Changing a nanobody against a bacterial DUF2958 domain-containing protein

Target, a DUF2958 domain-containing protein: MELIPTNIEQRLPPLYATEHVKLGDKIVHVKLFTPWTNWTWFVIEYNPETRICWGLVEGHETEWGYFSLDEIEAVEGRGGLRIERDIHFSVSSVRRLVEQGEIRGLV

Starting nanobody, numbered sequentially along the chain: QVQLVESGGGLVQSGDSLRLSCTASGRISSFNVMGWYRQAPGKRRELVADIFSRGRTNYADSVKGRFTISRDNTKDTVYLQMNSLKPEDTAVYYCNAKDYSEGENYWGKGTQVTVSS

Structure prediction before any mutation:
Amino acid sequence: MELIPTNIEQRLPPLYATEHVKLGDKIVHVKLFTPWTNWTWFVIEYNPETRICWGLVEGHETEWGYFSLDEIEAVEGRGGLRIERDIHFSVSSVRRLVEQGEIRGLV
Amino acid sequence: QVQLVESGGGLVQSGDSLRLSCTASGRISSFNVMGWYRQAPGKRRELVADIFSRGRTNYADSVKGRFTISRDNTKDTVYLQMNSLKPEDTAVYYCNAKDYSEGENYWGKGTQVTVSS
Repeated sequence: MELIPTNIEQRLPPLYATEHVKLGDKIVHVKLFTPWTNWTWFVIEYNPETRICWGLVEGHETEWGYFSLDEIEAVEGRGGLRIERDIHFSVSSVRRLVEQGEIRGLV
Repeated sequence: QVQLVESGGGLVQSGDSLRLSCTASGRISSFNVMGWYRQAPGKRRELVADIFSRGRTNYADSVKGRFTISRDNTKDTVYLQMNSLKPEDTAVYYCNAKDYSEGENYWGKGTQVTVSS
């Protein structure tokens, strides 16, 4: 599956574009996840030239950070499973996702 | 199974340089990201720099232009060259490696860097 389709790519802010936005008010546009672990990537900013994202990485811990779409696309899990885009995910603020329990361990 | 071993920390003067190294040992996995975090007393652990397996790097604003991260995939080693050190760089520096396929996030035990004025 295409992890960041063109219509979503066009709406994603470029890297650093939300640096003046309060952390809780930042908008998550895409949720990526491993079907075989509890790891989740919440995409807030994206550079289509480098394919570098910025947002939240949730695994054993939740961290603000950069992650590479090229690296994510290359991952294979047990049984040939791939990292997927959550097609049921609605664009939401970080604050709302924390309140809904979608993001855990963020302080 | 995987262990990260840091070296290169120490006590230095303001303006000095240090080079940290971190080597992965045990069963070697393909790491998507390797990097350095630091934690000063009473503060949260923060990203200093990381490097993706394809070589792209990211830096905290506070260290840009002074620190350089590099990676030797043949030795599973990541380095942090720290130039123009300042007292505010004083912290325990932790090596980190992430393996997305296995869902693992490995941390070293840390190495102390102390910069006196």

All structures and outcomes here are computed predictions, and none has been tested experimentally.

1. S53->M/G103->M ranks far lower than the starting design, our first template. In the template, binder S53 in CDR2 hydrogen bonds to target E71, and G103 in CDR3 bonds through its backbone to target W39 and H60. The variant cannot be placed reliably on the target. Methionine lacks serine's hydroxyl and glycine's flexibility, so either change could be responsible.

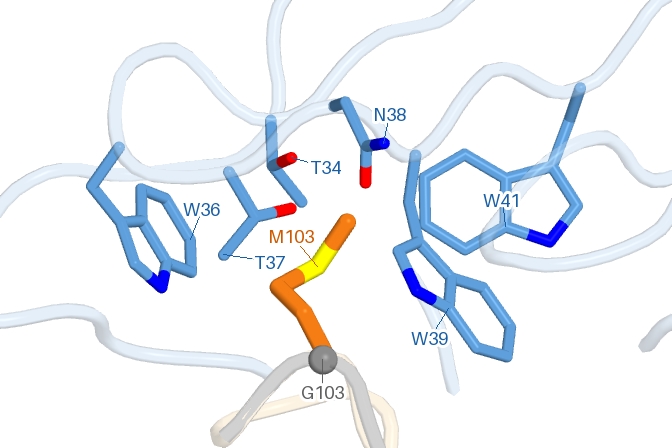
G103->M on the template's pose near target W36, T37 and W39, with the old side chain gray, the new one orange and target residues blue. Each close-up shows one of several predicted models, with close polar atoms joined by dashes; the text goes by what most predictions agree on, which may be fewer bonds.

2. S53->I alone is far inferior by the score, and its position on the target is uncertain. Isoleucine cannot offer a side-chain hydrogen bond to target E71, and this template apparently has nothing to make up for the loss.

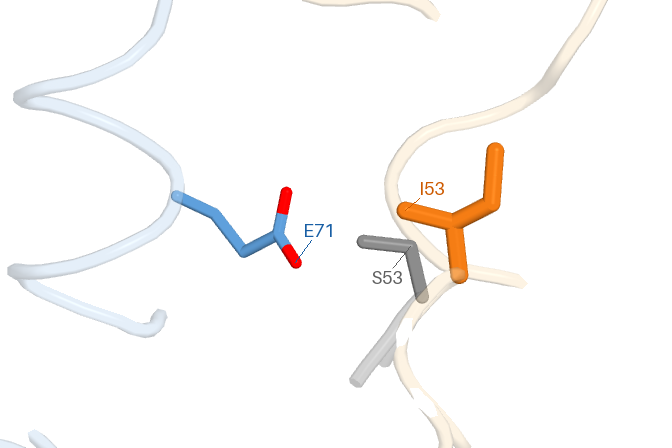
S53->I beside target E71.

3. F52->Y/S53->N ranks much lower, with no dependable binding mode. Binder F52 normally rests against target I52, Y66, F67 and S68. An added hydroxyl may fit poorly there, or asparagine may meet target E71 at the wrong angle.

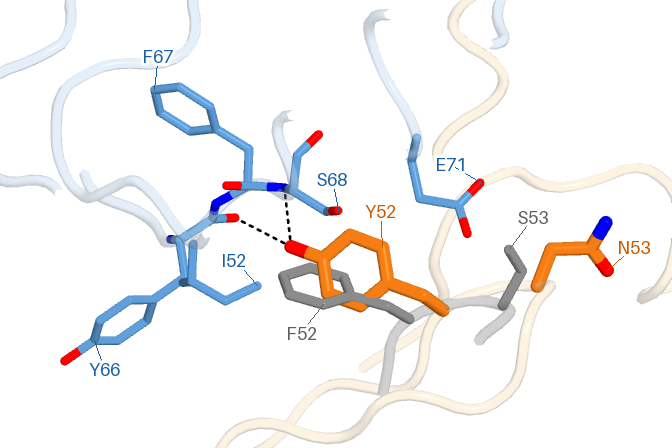
F52->Y/S53->N with target I52, Y66, F67, S68 and E71.

4. With S53->T/N58->K, the design ranks lower. Threonine keeps a hydroxyl for target E71 but adds a branch, while lysine puts a charge where binder N58, also in CDR2, lay against target Y66. The predicted complex is too uncertain to say which matters.

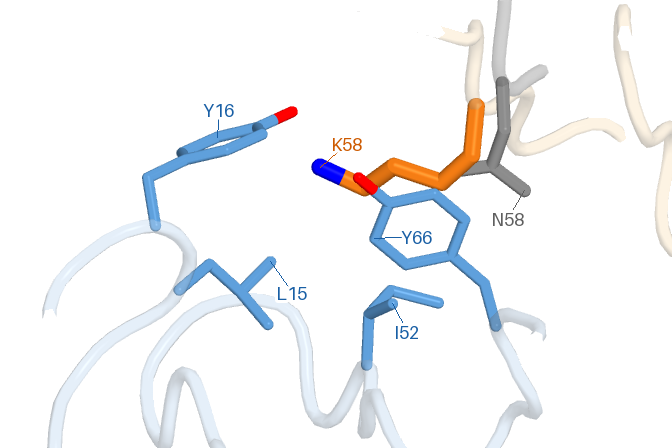
N58->K near target L15, Y16, I52 and Y66.

5. G103->Y/N105->F is inferior by the score and finds no settled position. Binder N105 in CDR3 touches target W39 and hydrogen bonds to E63, a bond phenylalanine cannot make. A ring at 103 may also crowd the loop where its backbone approaches the target.

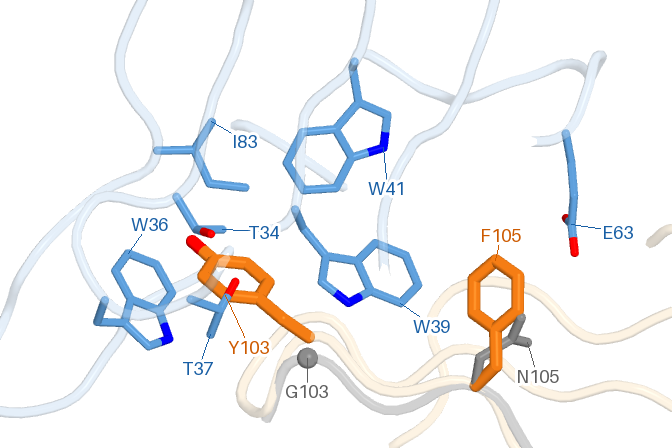
G103->Y/N105->F on the template's pose near target W36, W39, W41 and E63.

6. S53->V/G103->R also ranks lower, without a trustworthy placement. Valine removes the hydroxyl that bonded to target E71, and arginine brings a long side chain to the backbone contact with target W39 and H60. Their effects cannot be separated.

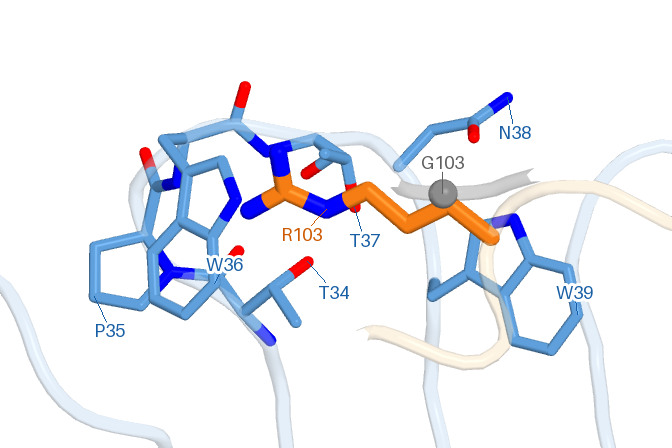
G103->R on the template's pose near target W36, T37 and W39.

7. R54->N/Y100->W ranks far below the template. Binder R54 in CDR2 reaches target E71 through its backbone, and Y100 in CDR3 nestles among target W39, W41, I72 and V75. Tryptophan may be too large for that hydrophobic site, or losing a positive charge near E71 may hurt. No reliable geometry emerges to test either idea.

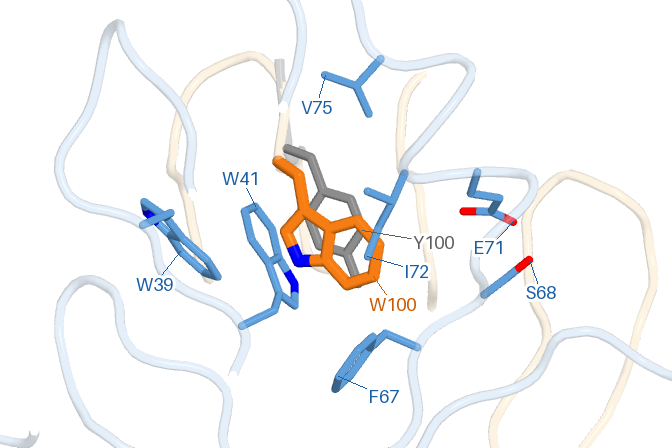
Y100->W among target W39, W41, I72 and V75.

8. N32->D is far inferior by the score, leaving the complex poorly defined. Binder N32 in CDR1 hydrogen bonds to target E71. Aspartate is similar in size but cannot donate that bond, and its charge probably repels the glutamate.

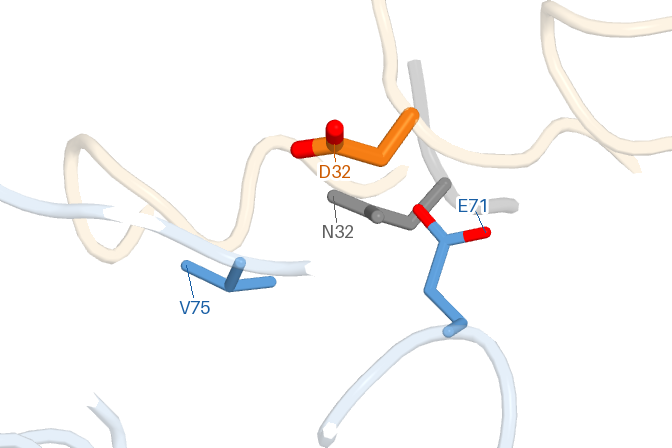
N32->D near target E71 and V75.

9. N32->G ranks far lower too, again with no clear placement. Glycine adds no charge, so repulsion cannot be the whole story at this position. This template seems to depend on the asparagine, for its bond to target E71 or for the shape of CDR1.

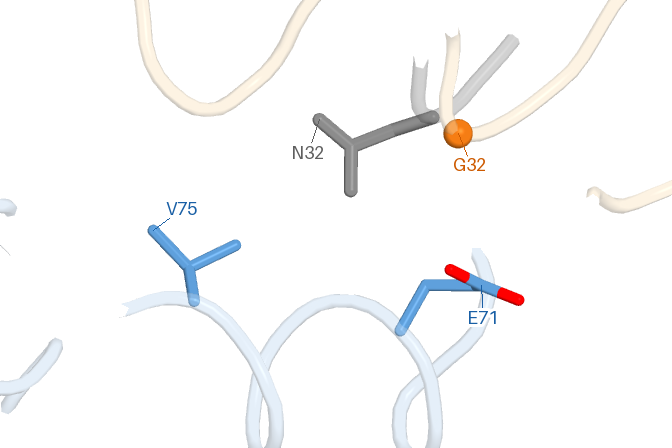
N32->G near target E71 and V75.

10. Y100->V/G103->F is much inferior by the score. Valine would fill less of the site lined by target W39, W41, I72 and V75, and phenylalanine adds bulk at binder 103. Both are plausible costs, but the variant's placement is unresolved.

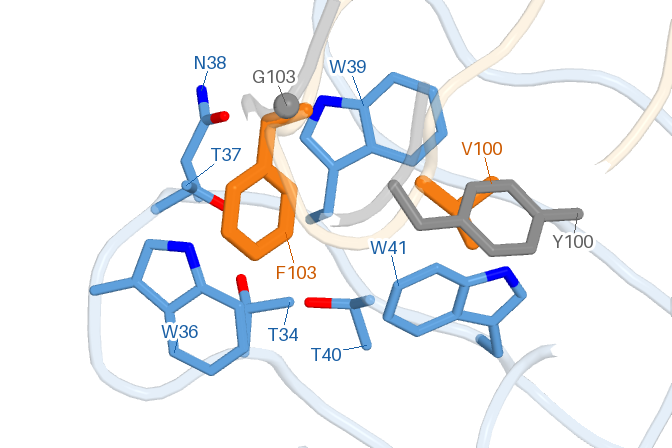
Y100->V/G103->F on the template's pose near target W36, W39 and W41.

11. For N32->R/K98->M, the design ranks much lower and has no credible binding mode. Arginine could in principle pair with target E71, but is much longer than asparagine. Methionine might preserve the contact that binder K98 in CDR3 makes with target W39, though not its salt bridge to E63.

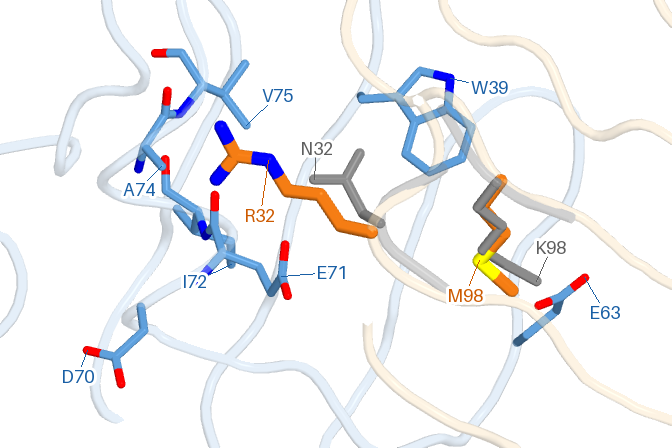
N32->R/K98->M on the template's pose near target W39, E63 and E71.

12. S53->R/N58->Y ranks about level with the template, which stays in place. Binder R53 lies along target E71 and forms a salt bridge with it. Y58 keeps the contact with target Y66, adds I52 and hydrogen bonds to target T50. Binder R44 and K98 pick up target V107 and V57 respectively, but R54 loses its backbone bond to E71. Gains and losses seem to cancel.

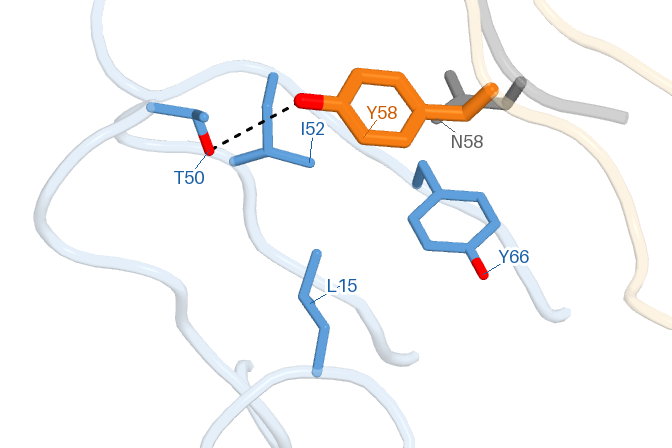
N58->Y with target L15, T50, I52 and Y66.

13. D50->T/S53->I ranks higher and becomes the template. Binder D50 in CDR2 had no lasting target contact, whereas threonine sits against target Y66. I53 leans on target E71 in place of serine's hydrogen bonds, and N32 loses its own bond to E71. Binder L47 gains target G65, while N58 gains target I52 and a hydrogen bond to Y16.

Since S53->I alone ranks far lower in variant 2, D50->T makes the difference between those two designs. Removing a charge beside the aromatic Y66 probably lets this face settle in, making the bonds to E71 less important. Whether isoleucine itself helps is unknown.

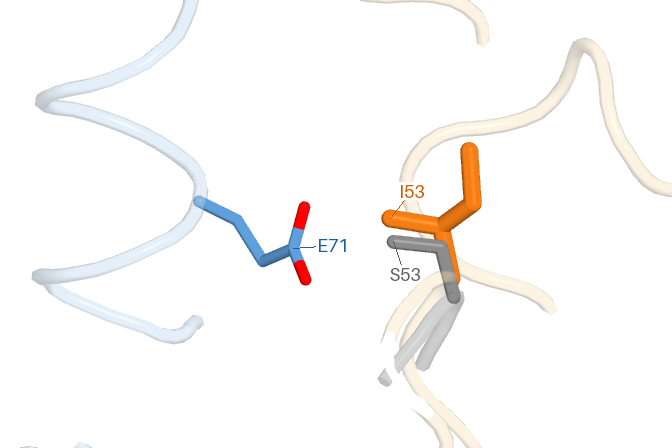
S53->I beside target E71.

14. N58->A/G103->R ranks far lower than the new template and cannot be positioned reliably. Alanine gives up the side chain that bonds to target Y16 and touches I52 and Y66. Arginine may again disturb binder 103's backbone bond to target W39.

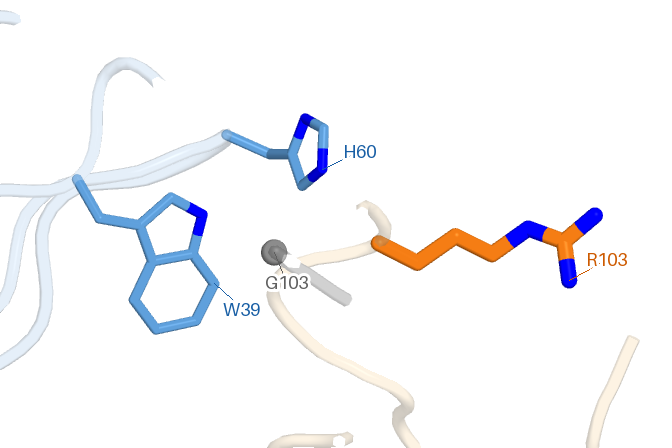
G103->R on the template's pose near target W39 and H60.

15. N58->S/G103->S is far inferior by the score, with an uncertain pose. Serine may be too short to cover target I52 and Y66, or even a small side chain may be unwelcome at binder 103. Every replacement of G103 has fared poorly, though always alongside another change.

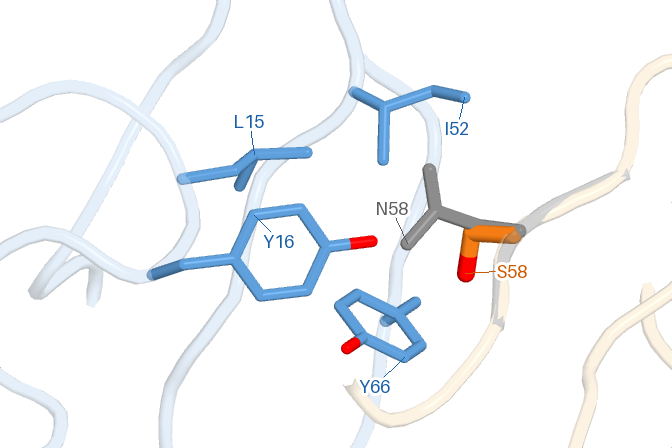
N58->S on the template's pose near target L15, Y16, I52 and Y66.

16. Y59->G/N105->E is superior by the score and is carried forward. Binder 59 in CDR2 still bonds to target Y16 and Y66 through its backbone, so the ring seems dispensable. E105 keeps target W39, adds contact with H60, and trades the bond to E63 for bonds to the backbone of H60 and E61. Its extra length may provide that reach. The salt bridge to target E63 passes from binder K98 to framework R45, and K98 gains target V57. Neither change can be credited separately.

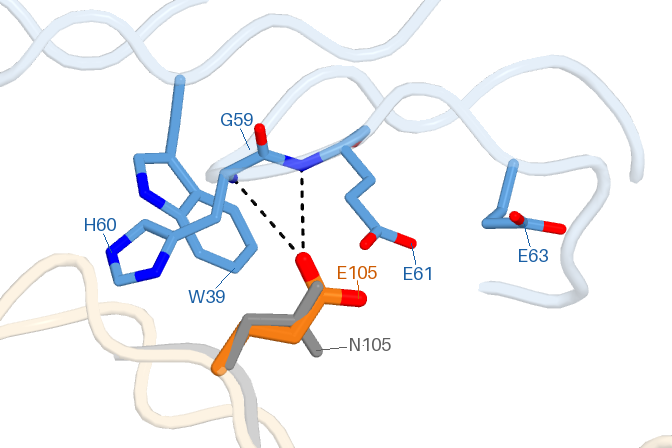
N105->E with target W39, G59, H60, E61 and E63.

17. N58->I ranks higher and gives the next template. Isoleucine gives up the hydrogen bond to target Y16 but stays against I52 and Y66. Binder L47 gains target W64, while R56 loses its packing against target T50. This single change suggests that the patch favors a fairly large nonpolar side chain, consistent with tyrosine being tolerated and the lysine, alanine and serine variants ranking lower.

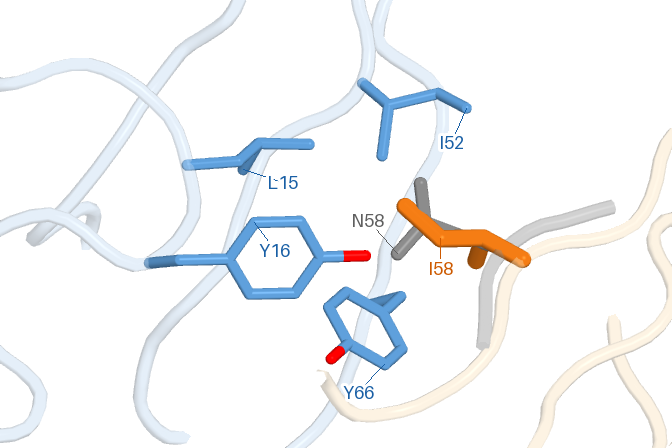
N58->I with target L15, Y16, I52 and Y66.

18. T50->D/R56->S ranks far below the template. The restored aspartate only grazes target Y66. Binder R56 in CDR2 had bonded to the backbone of target T50 and touched I52, but serine makes no lasting contact. The framework also loses ground: binder Y37 no longer bonds to target W64, L47 leaves W64, and W107 loses its bond to target E61. This fits aspartate being a poor choice at 50, though R56->S may share the blame.

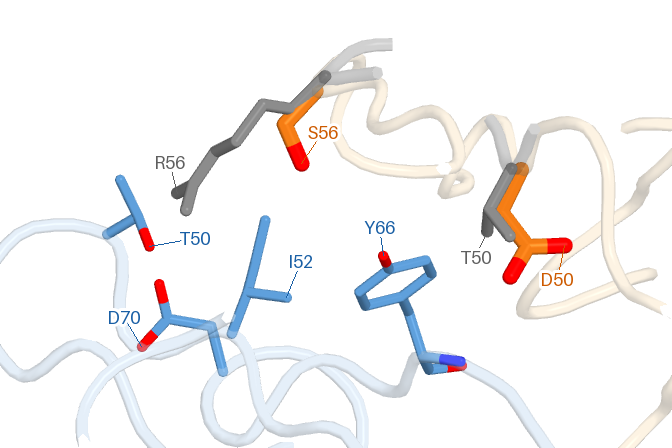
T50->D/R56->S with target T50, I52, Y66 and D70.

19. T50->I/G59->R is far inferior by the score, so the template stands. Isoleucine hardly reaches target Y66, and R59 loses the backbone bond to target Y16. Binder Y37 lets go of target E63 and W64. R56 regains packing against target T50, and the E63 salt bridge returns from R45 to K98, but binder E105 now sits near the like-charged E63. The interface appears to shift, and either change could be the cause.

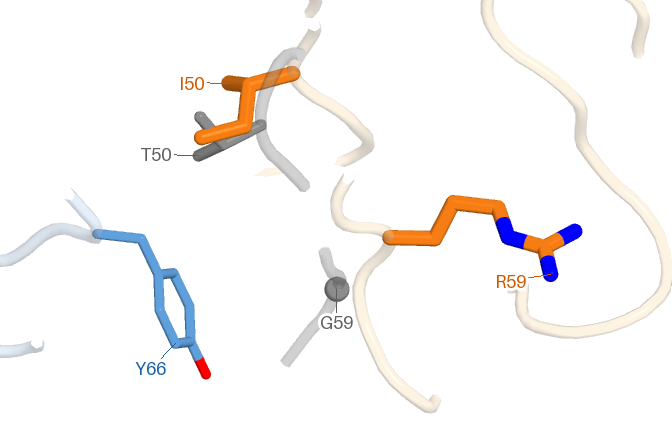
T50->I/G59->R with target Y66.

The best design is variant 17, carrying D50->T/S53->I/N58->I/Y59->G/N105->E. It ranks far higher than the start, and its interface is predicted with confidence.

Final sequence: QVQLVESGGGLVQSGDSLRLSCTASGRISSFNVMGWYRQAPGKRRELVATIFIRGRTIGADSVKGRFTISRDNTKDTVYLQMNSLKPEDTAVYYCNAKDYSEGEEYWGKGTQVTVSS

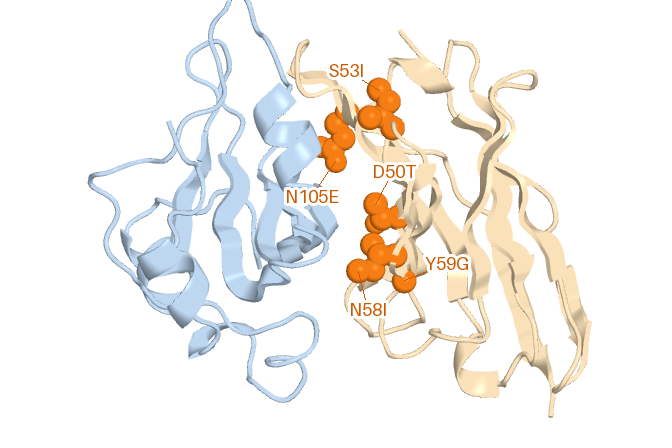
The final complex, with the target pale blue, the binder pale orange and side chains that differ from the start as orange spheres.

The predictions favor uncharged cover for the target's strand surface around I52 and Y66. Binder L47, T50, F52 and I58 supply it, with R56 at the edge and the backbone of 59 bonding to target Y16. The best-supported choices are threonine over aspartate at 50 and isoleucine over asparagine at 58. Isoleucine at 53 is accepted beside target E71, but only in designs that also have T50.

Around target W39, the favored binder keeps Y100 in the hydrophobic site, with S101 bonding to target W36 and E76, glycine at 103, and E105 reaching the backbone of target H60 and E61. Framework R45 supplies a positive charge for the acidic E61 and E63, with aromatic Y37 and W107 alongside.

The predictions argue against aspartate at binder 50 and against replacing N32 with aspartate or glycine, at least in the starting design. On weaker evidence from paired changes, they also discourage any side chain at 103, resizing Y100, shortening 56 or 58, and combining isoleucine at 50 with arginine at 59.